The target was a helix-turn-helix domain-containing protein from Streptomyces.

Target sequence: MPTRDSLRPSGGTVCEHRWVSVDGLAEELQIPKSTIYGWKSRGLGPRWTRVGKHLRARRSDVDTWLNSLTRGAAR

Starting antibody Fv, numbered sequentially along each chain: VH: QVQLVQSGAEVKKPGSSVKVSCKASGYTFALFAMSWVRQAPGQGLEYLGYILPYYDDLNYNDKFKGRVTITADKSTSTAYMELSSLRSEDTAVYYCARGEDSDDPLSLKVWGQGTMVTVSS VL: DVVMTQSPLSLPVTLGQPASISCRSSQSLVDSKGDTLLYWFQQRPGQSPRRLIYKASNRASGVPDRFSGSGSGTDFTLKISRVEAEDVGVYYCMQAIGKQPTFGQGTKLEIK

This is the structural model for those sequences.
């Protein structure tokens, strides 16, 4: 009956503290999970942390990485 | 949701250059290859090259030998193709097309509406 | 460069009948991972091309199941089980194994 999680839907800077799964990022970016695993093996993509048997990324780390994708010109 | 909107038709003289834009929306621009393909009137499709900004990956069809320049502006989600030293045989519709992802970058999933470039004296 | 050869170049078909388009490559389209880098596109009159099949046999999202791709190595086929009026257009195969992707000449499908 601990409902601490149910008390957080409207917190202030809540996005910086949420975890993003590989499934969640794949859905958000419209790509297969295999692409994300390929990034990780090449040292690319957002920073990942192992939580138990699962890979998770902090929302803030995903956002930092996403923001880096909108800077500069490519040739 | 994924949308590619190209710049308008152009009429050019031989020897000049043209730069076609392709504004992307509905996805994370830098993570997908943007290819350029052209089609002369009544003819088939001809591949020009691609850019994949996240990997700094750029490839050109050797047939065009430095006449084609492909660039991207990540801040505006816009890809560009410039063709220099235009000849009458460069008259064509020019398409941008987005690839599937880095593992299948040339699987041209989404196409722009095309830009007619007419080269005439 | 990898040469892609389509046949036939013109394909008149009766509505409701099957259609088959052949595409042959000058070299194998199988990459080091075992994927076959062969793609099919449809271009309806006055429209941009549309992807139908990727990696030889996978139907793209939103493509009706009457379209199928098959083949391996250098010999490939696009089939339409029952041709409908909206299938009129030009069909292209494309290879992505070489440094320079290339297309077949196109097959113009018409209703007779």
């Amino acid at each position: 009956m601990p409902t601490r999680d149910s008390l957080r839907p409207s917190g202030g800077t809540v996005c910086e503290h949420r975890w993003v799964s590989v499934d969640g990022l794949a859905e958000e970016l419209q790509i297969p999970k295999s692409t994300i695993y390929g990034w990780k093996s090449r040292g690319l993509g957002p920073r990942w942390t192992r939580v138990g048997k699962h890979l998770r990324a902090r929302r803030s780390d995903v956002d930092t990485w996403l923001n880096s994708l909108t800077r500069g010109a490519a040739r | 949701q994924v949308q590619l909107v190209q710049s308008g038709a152009e009429v050019k003289k031989p020897g000049s250059s043209v730069k076609v834009s392709c504004k992307a929306s509905g996805y994370t621009f830098a993570l997908f290859a943007m290819s350029w393909v052209r089609q002369a009137p009544g003819q088939g499709l001809e591949y020009l090259g691609y850019i994949l900004p996240y990997y700094d990956d750029l490839n050109y069809n050797d047939k065009f030998k430095g006449r084609v320049t492909i660039t991207a502006d990540k801040s505006t989600s816009t890809a560009y193709m410039e063709l220099s030293s235009l000849r009458s045989e460069d008259t064509a519709v020019y398409y941008c097309a987005r690839g599937e992802d880095s593992d299948d970058p040339l699987s041209l999933k989404v196409w722009g509406q095309g830009t007619m470039v007419t080269v005439s004296s | 460069d990898v040469v892609m050869t389509q046949s036939p170049l013109s394909l008149p078909v009766t509505l409701g009948q099957p259609a088959s388009i052949s595409c042959r490559s000058s070299q194998s389209l199988v990459d080091s991972k075992g994927d076959t880098l062969l793609y099919w596109f449809q271009q309806r009159p006055g429209q941009s091309p549309r992807r139908l099949i990727y990696k030889a046999s996978n139907r793209a999202s939103g493509v009706p199941d009457r379209f199928s791709g098959s083949g391996s190595g250098t010999d490939f086929t696009l089939k339409i089980s029952r041709v409908e009026a909206e299938d009129v257009g030009v069909y292209y195969c494309m290879q992505a194994i070489g440094k320079q992707p290339t297309f077949g000449q196109g097959t113009k499908l018409e209703i007779k």

All structures and binding outcomes described here were computed rather than measured.

The first mutant carried F to Y at heavy-chain position 32, and computed binding went down sharply. In CDR-H1, the phenylalanine had rested against target I31, but with tyrosine the complex could not be modelled reliably. The added hydroxyl may have been too bulky or polar for this hydrophobic contact.

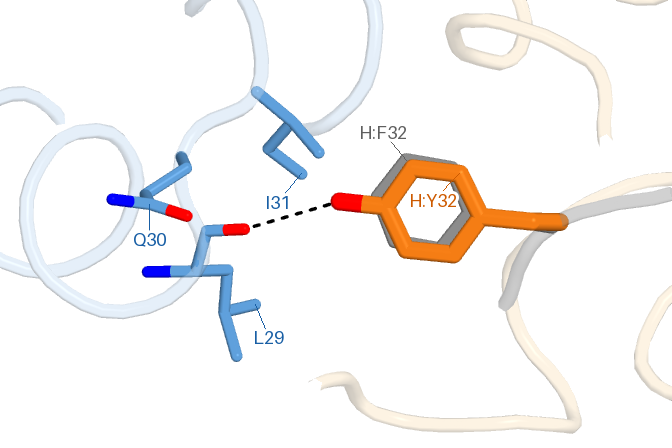
F to Y at heavy-chain position 32, with the old side chain gray, the new one orange, and target L29, Q30 and I31 blue. These views use one predicted model apiece and draw its polar contacts as dashes; the text goes by what most predictions agree on, which may be fewer bonds.

Replacing Y with F at heavy-chain position 54 left computed binding about the same, and the baseline was kept. Both rings packed from CDR-H2 against target W39, L44, W65 and L69. Phenylalanine gave up the hydrogen bonds to target W65 and the G45 backbone, suggesting that packing mattered more than the hydroxyl.

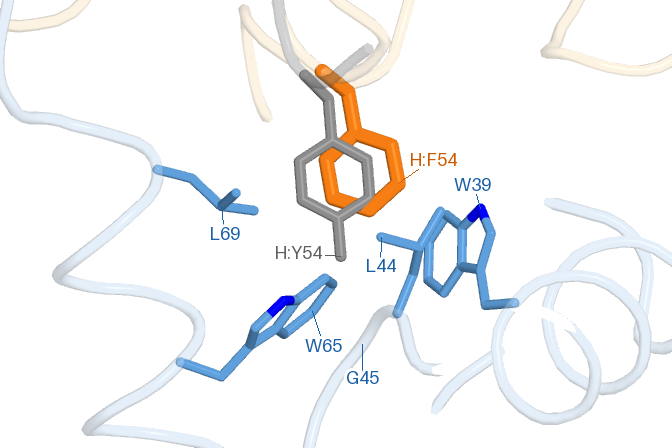
Y to F at heavy-chain position 54, with target W39, L44, G45, W65 and L69.

G to H at heavy-chain position 26 had a neutral predicted effect and was not adopted. This CDR-H1 residue bonded to target Q30 through its backbone, which histidine could do as well.

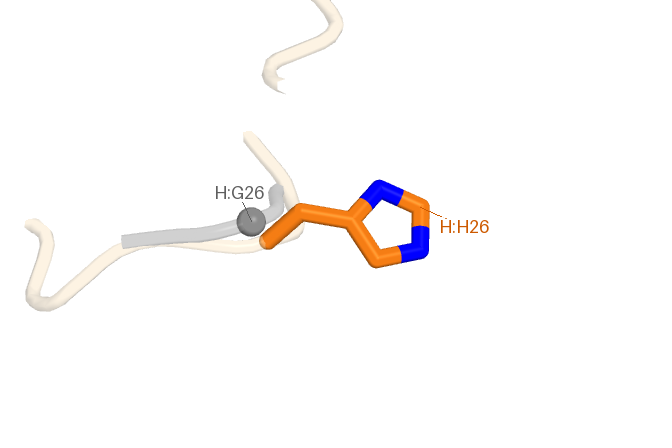
G to H at heavy-chain position 26, with no target residue near enough to draw.

Y to L at heavy-chain position 54 was computed to be highly unfavorable. No dependable binding arrangement emerged. Since phenylalanine had been tolerated, the missing hydroxyl was an unlikely cause. Leucine probably lacked the broad, flat face needed against target W39, L44, W65 and L69.

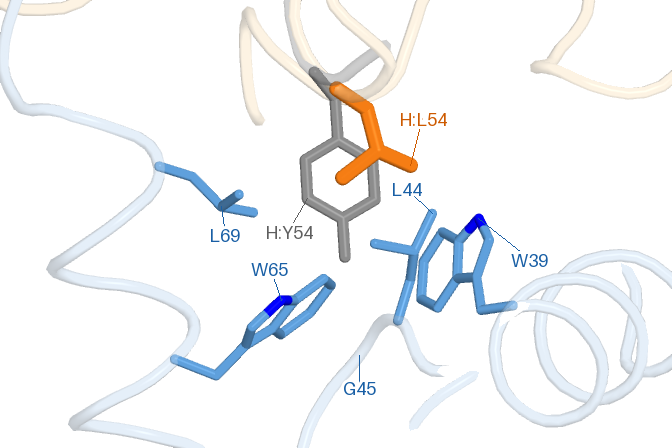
Y to L at heavy-chain position 54, with target W39, L44, G45, W65 and L69.

For Y to D at heavy-chain position 55, the predicted effect was strongly negative. This CDR-H2 tyrosine had lain against target W39, R42 and L44 and hydrogen-bonded to W39, whereas the mutant's placement was uncertain. Aspartate could in principle pair with arginine, but that apparently could not make up for the lost ring.

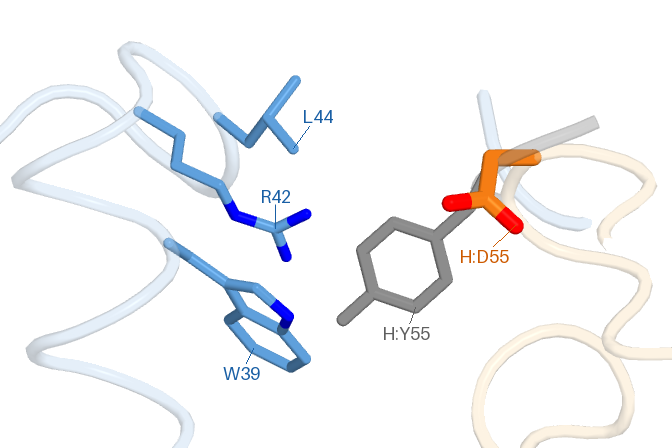
Y to D at heavy-chain position 55, beside target W39, R42 and L44.

With T to V at heavy-chain position 28, computed binding went up. The CDR-H1 threonine had only grazed target L29 and L69, while valine settled against target L66. Exchanging a hydroxyl for a methyl group preserved the branched shape and probably suited these helical leucines better. This mutant became the baseline.

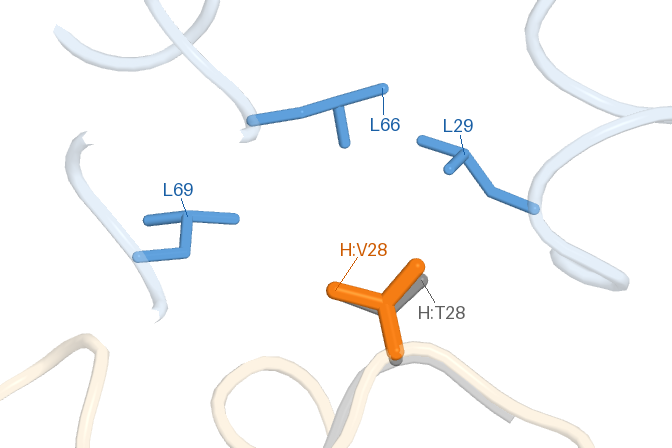
T to V at heavy-chain position 28, near target L29, L66 and L69.

The next mutant combined G to L at heavy-chain position 26 with F to M at heavy-chain position 32, and computed binding fell steeply. Leucine lost the backbone bond to target Q30 and only brushed L29 and I31. Phenylalanine had packed against target Q30 and I31, whereas methionine merely skimmed I31, T35 and W39. The antibody also shifted: heavy-chain V28 moved from target L66 to L29 and W39, heavy-chain L31 lost target L29, and heavy-chain Y54 lost target W39. Losing the rigid ring may have contributed, but neither replacement was tested alone.

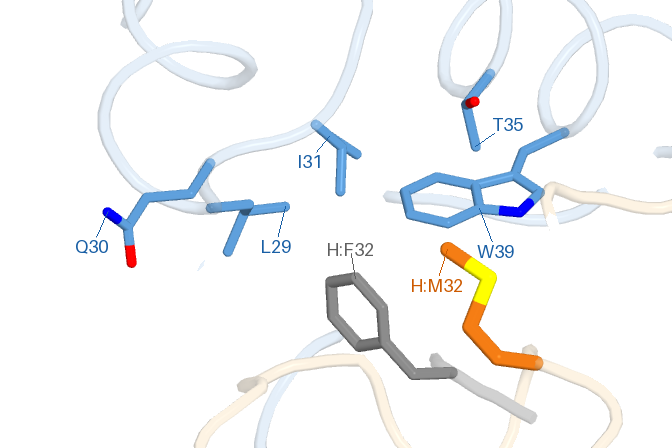
F to M at heavy-chain position 32, with target L29, Q30, I31, T35 and W39.

L to W at heavy-chain position 58, together with P to A at light-chain position 101, was computed to be favorable. In CDR-H2, leucine had hardly reached the target's terminal R75, but tryptophan packed against it. That arginine also gained packing from heavy-chain I51 and hydrogen bonds from heavy-chain Y60 and the I70 backbone. The light-chain position, in CDR-L3, made no lasting target contact before or after. An aromatic face against arginine was a plausible explanation, although the two effects could not be separated. Both replacements entered the baseline.

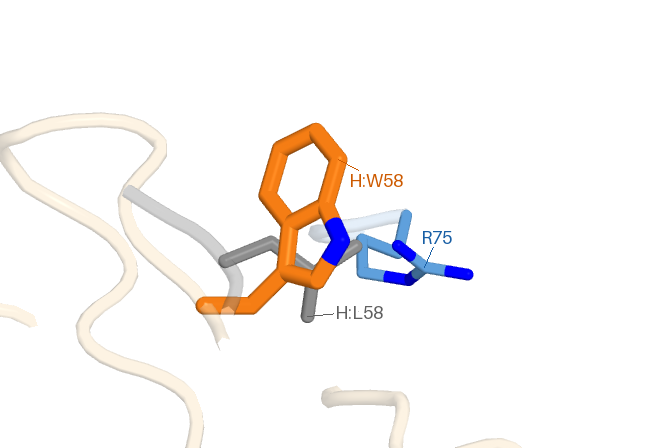
L to W at heavy-chain position 58, beside target R75.

Y to Q at heavy-chain position 27 had a large negative predicted effect. Neither residue held a steady contact with the target, although neighboring heavy-chain V28 lost its packing against target L66. The contacts explained little of so large a drop; perhaps the tyrosine supported the shape of CDR-H1.

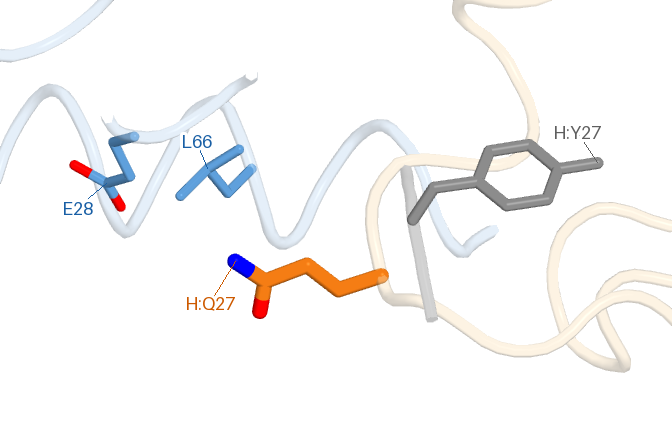
Y to Q at heavy-chain position 27, with target E28 and L66 and the old binder laid onto the new pose.

When V to I at heavy-chain position 28 was paired with Y to R at heavy-chain position 55, computed binding went far down. Valine had contacted target L66 and L69 in this baseline, and isoleucine kept only L69. Arginine still touched target L44, but lost the tyrosine's interactions with W39 and brought a positive charge close to R42. Heavy-chain I51 and P53 also lost packing on the target's tail, though heavy-chain D56 gained a hydrogen bond there. Charge repulsion was a likely contributor, but its share remained unknown.

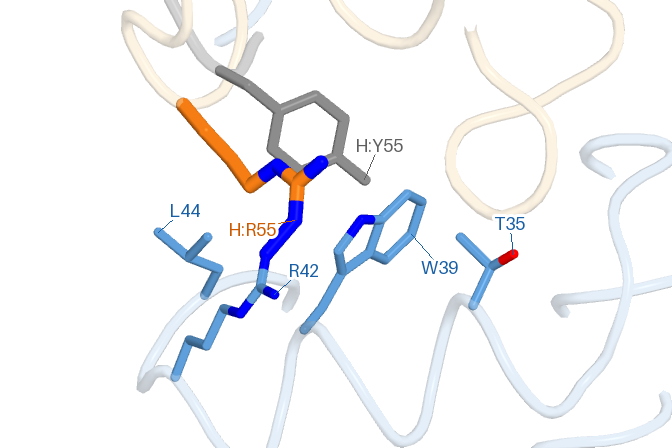
Y to R at heavy-chain position 55, with target T35, W39, R42 and L44.

The replacement L to K at heavy-chain position 31 was computed to be very unfavorable. This CDR-H1 leucine had nestled among target L29, W39, W65 and L69, and lysine yielded no trustworthy model of the complex. Burying a charge among those nonpolar side chains was probably too costly.

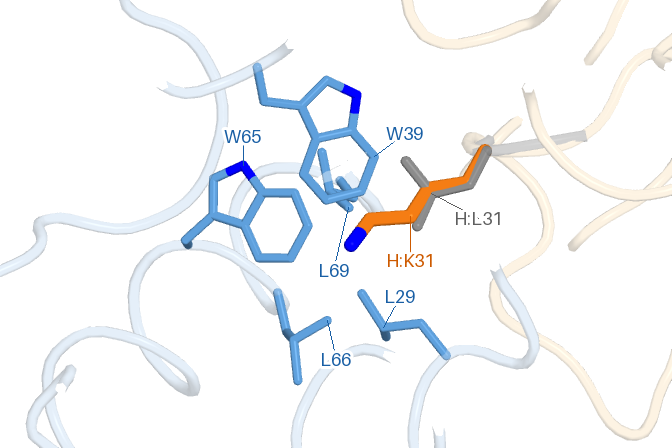
L to K at heavy-chain position 31, laid onto the earlier design's pose, with target L29, W39, W65, L66 and L69.

The predicted effect of S to P at heavy-chain position 102 was positive. Serine had made only glancing contact with target T35, whereas proline packed against both I31 and T35. Heavy-chain D103 traded a hydrogen bond to target S34 for packing on T35, and heavy-chain A30 gained contact with target L69. Proline's ring offered nonpolar surface and may also have steadied CDR-H3. It was carried into the baseline.

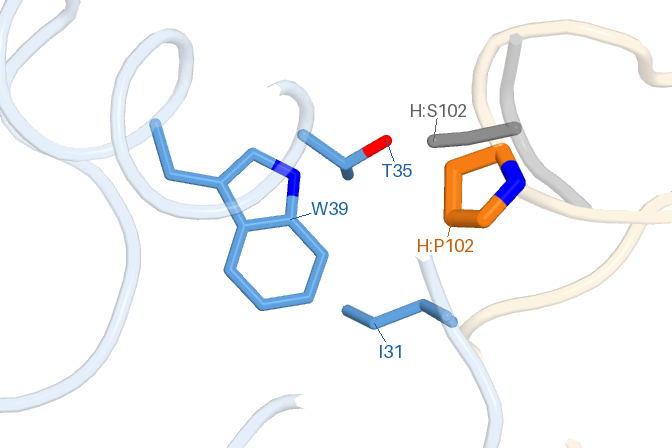
S to P at heavy-chain position 102, near target I31, T35 and W39.

Combining Y to F at heavy-chain position 54 with Q to S at light-chain position 100 left computed binding essentially unchanged, and neither was retained. Phenylalanine again kept the ring's packing without its hydrogen bonds, while the CDR-L3 position had no persistent target contact in either form. Heavy-chain V28 and T71 lost contact with target L69 and R75, respectively, at no evident net cost.

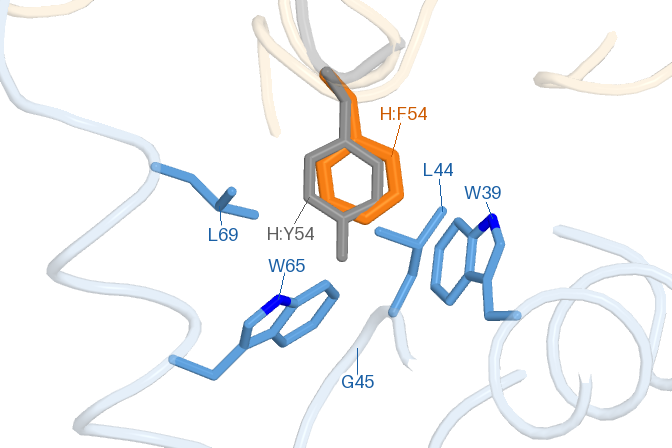
Y to F at heavy-chain position 54, among target W39, L44, G45, W65 and L69.

With L to Y at heavy-chain position 31, computed binding dropped sharply. The antibody could no longer be placed with confidence. The hollow formed by target L29, W39, W65 and L69 had accommodated leucine but seemed unsuited to a larger, polar-tipped ring, as it had been to lysine.

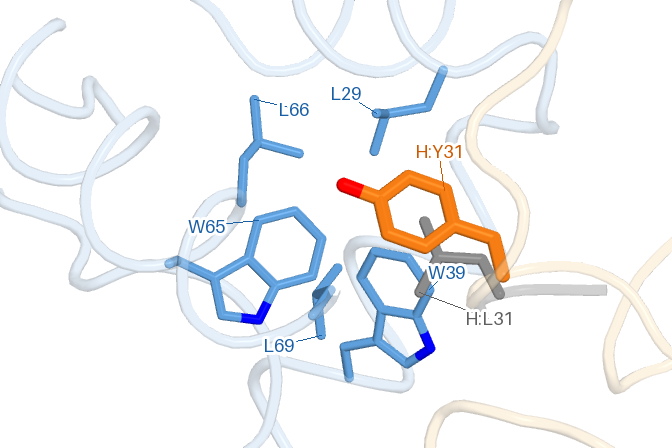
L to Y at heavy-chain position 31, laid onto the earlier design's pose, with target L29, W39, W65, L66 and L69.

G to E at heavy-chain position 26, along with I to L at heavy-chain position 51, was computed to be roughly neutral, so the baseline stood. The backbone bond to target Q30 disappeared, as did the contact between heavy-chain V28 and target L69, suggesting that neither was essential. In CDR-H2, leucine packed against target A74 and R75 as the similarly sized isoleucine had.

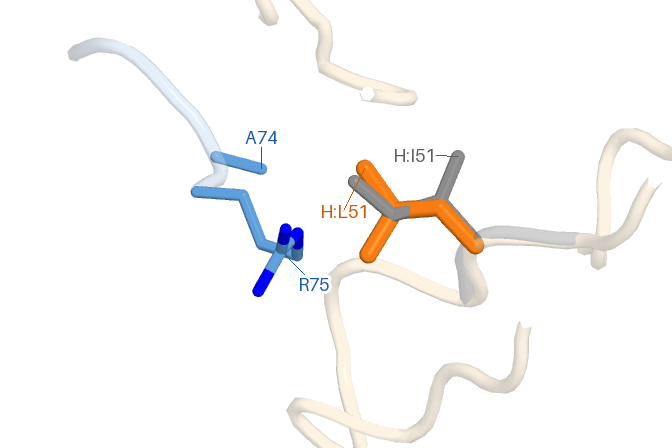
I to L at heavy-chain position 51, beside target A74 and R75.

The best design overall carried T to V at position 28, L to W at position 58 and S to P at position 102 of the heavy chain, plus P to A at light-chain position 101. Its predicted binding was far better than that of the starting design, and its interface was modelled with confidence.

Its sequence: VH: QVQLVQSGAEVKKPGSSVKVSCKASGYVFALFAMSWVRQAPGQGLEYLGYILPYYDDWNYNDKFKGRVTITADKSTSTAYMELSSLRSEDTAVYYCARGEDPDDPLSLKVWGQGTMVTVSS VL: DVVMTQSPLSLPVTLGQPASISCRSSQSLVDSKGDTLLYWFQQRPGQSPRRLIYKASNRASGVPDRFSGSGSGTDFTLKISRVEAEDVGVYYCMQAIGKQATFGQGTKLEIK

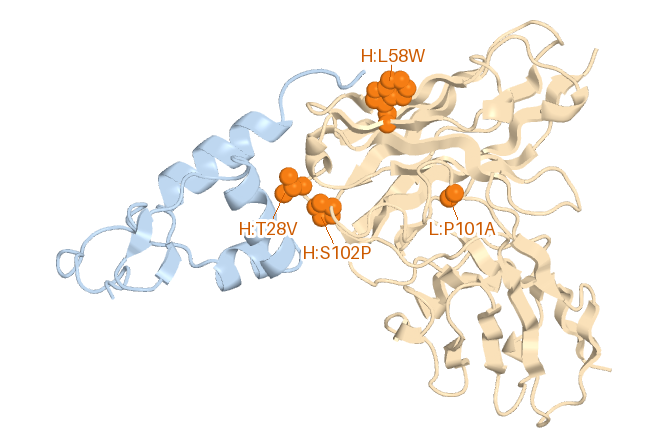
The whole final complex, with the target pale blue, the binder pale orange, and side chains that differ from the start as orange spheres.

For this target, the predictions favored a heavy-chain interface centered on the hydrophobic surface around target W39, W65 and L69. On the heavy chain, they preferred leucine at 31, phenylalanine at 32, an aromatic ring at 54 with or without a hydroxyl, and tyrosine at 55. Compact nonpolar residues, valine at 28 and proline at 102, extended the packing. Tryptophan at 58, tested only alongside the light-chain replacement, met the target's tail, which heavy-chain framework residues A72, K74 and S75 also held through backbone hydrogen bonds. Heavy-chain positions 26 and 51 allowed some variation. On that same chain, the predictions argued against charge at 31 or 55, tyrosine at 31 or 32, and removing the ring at 54 or at 27, even though the latter made no steady contact with the target.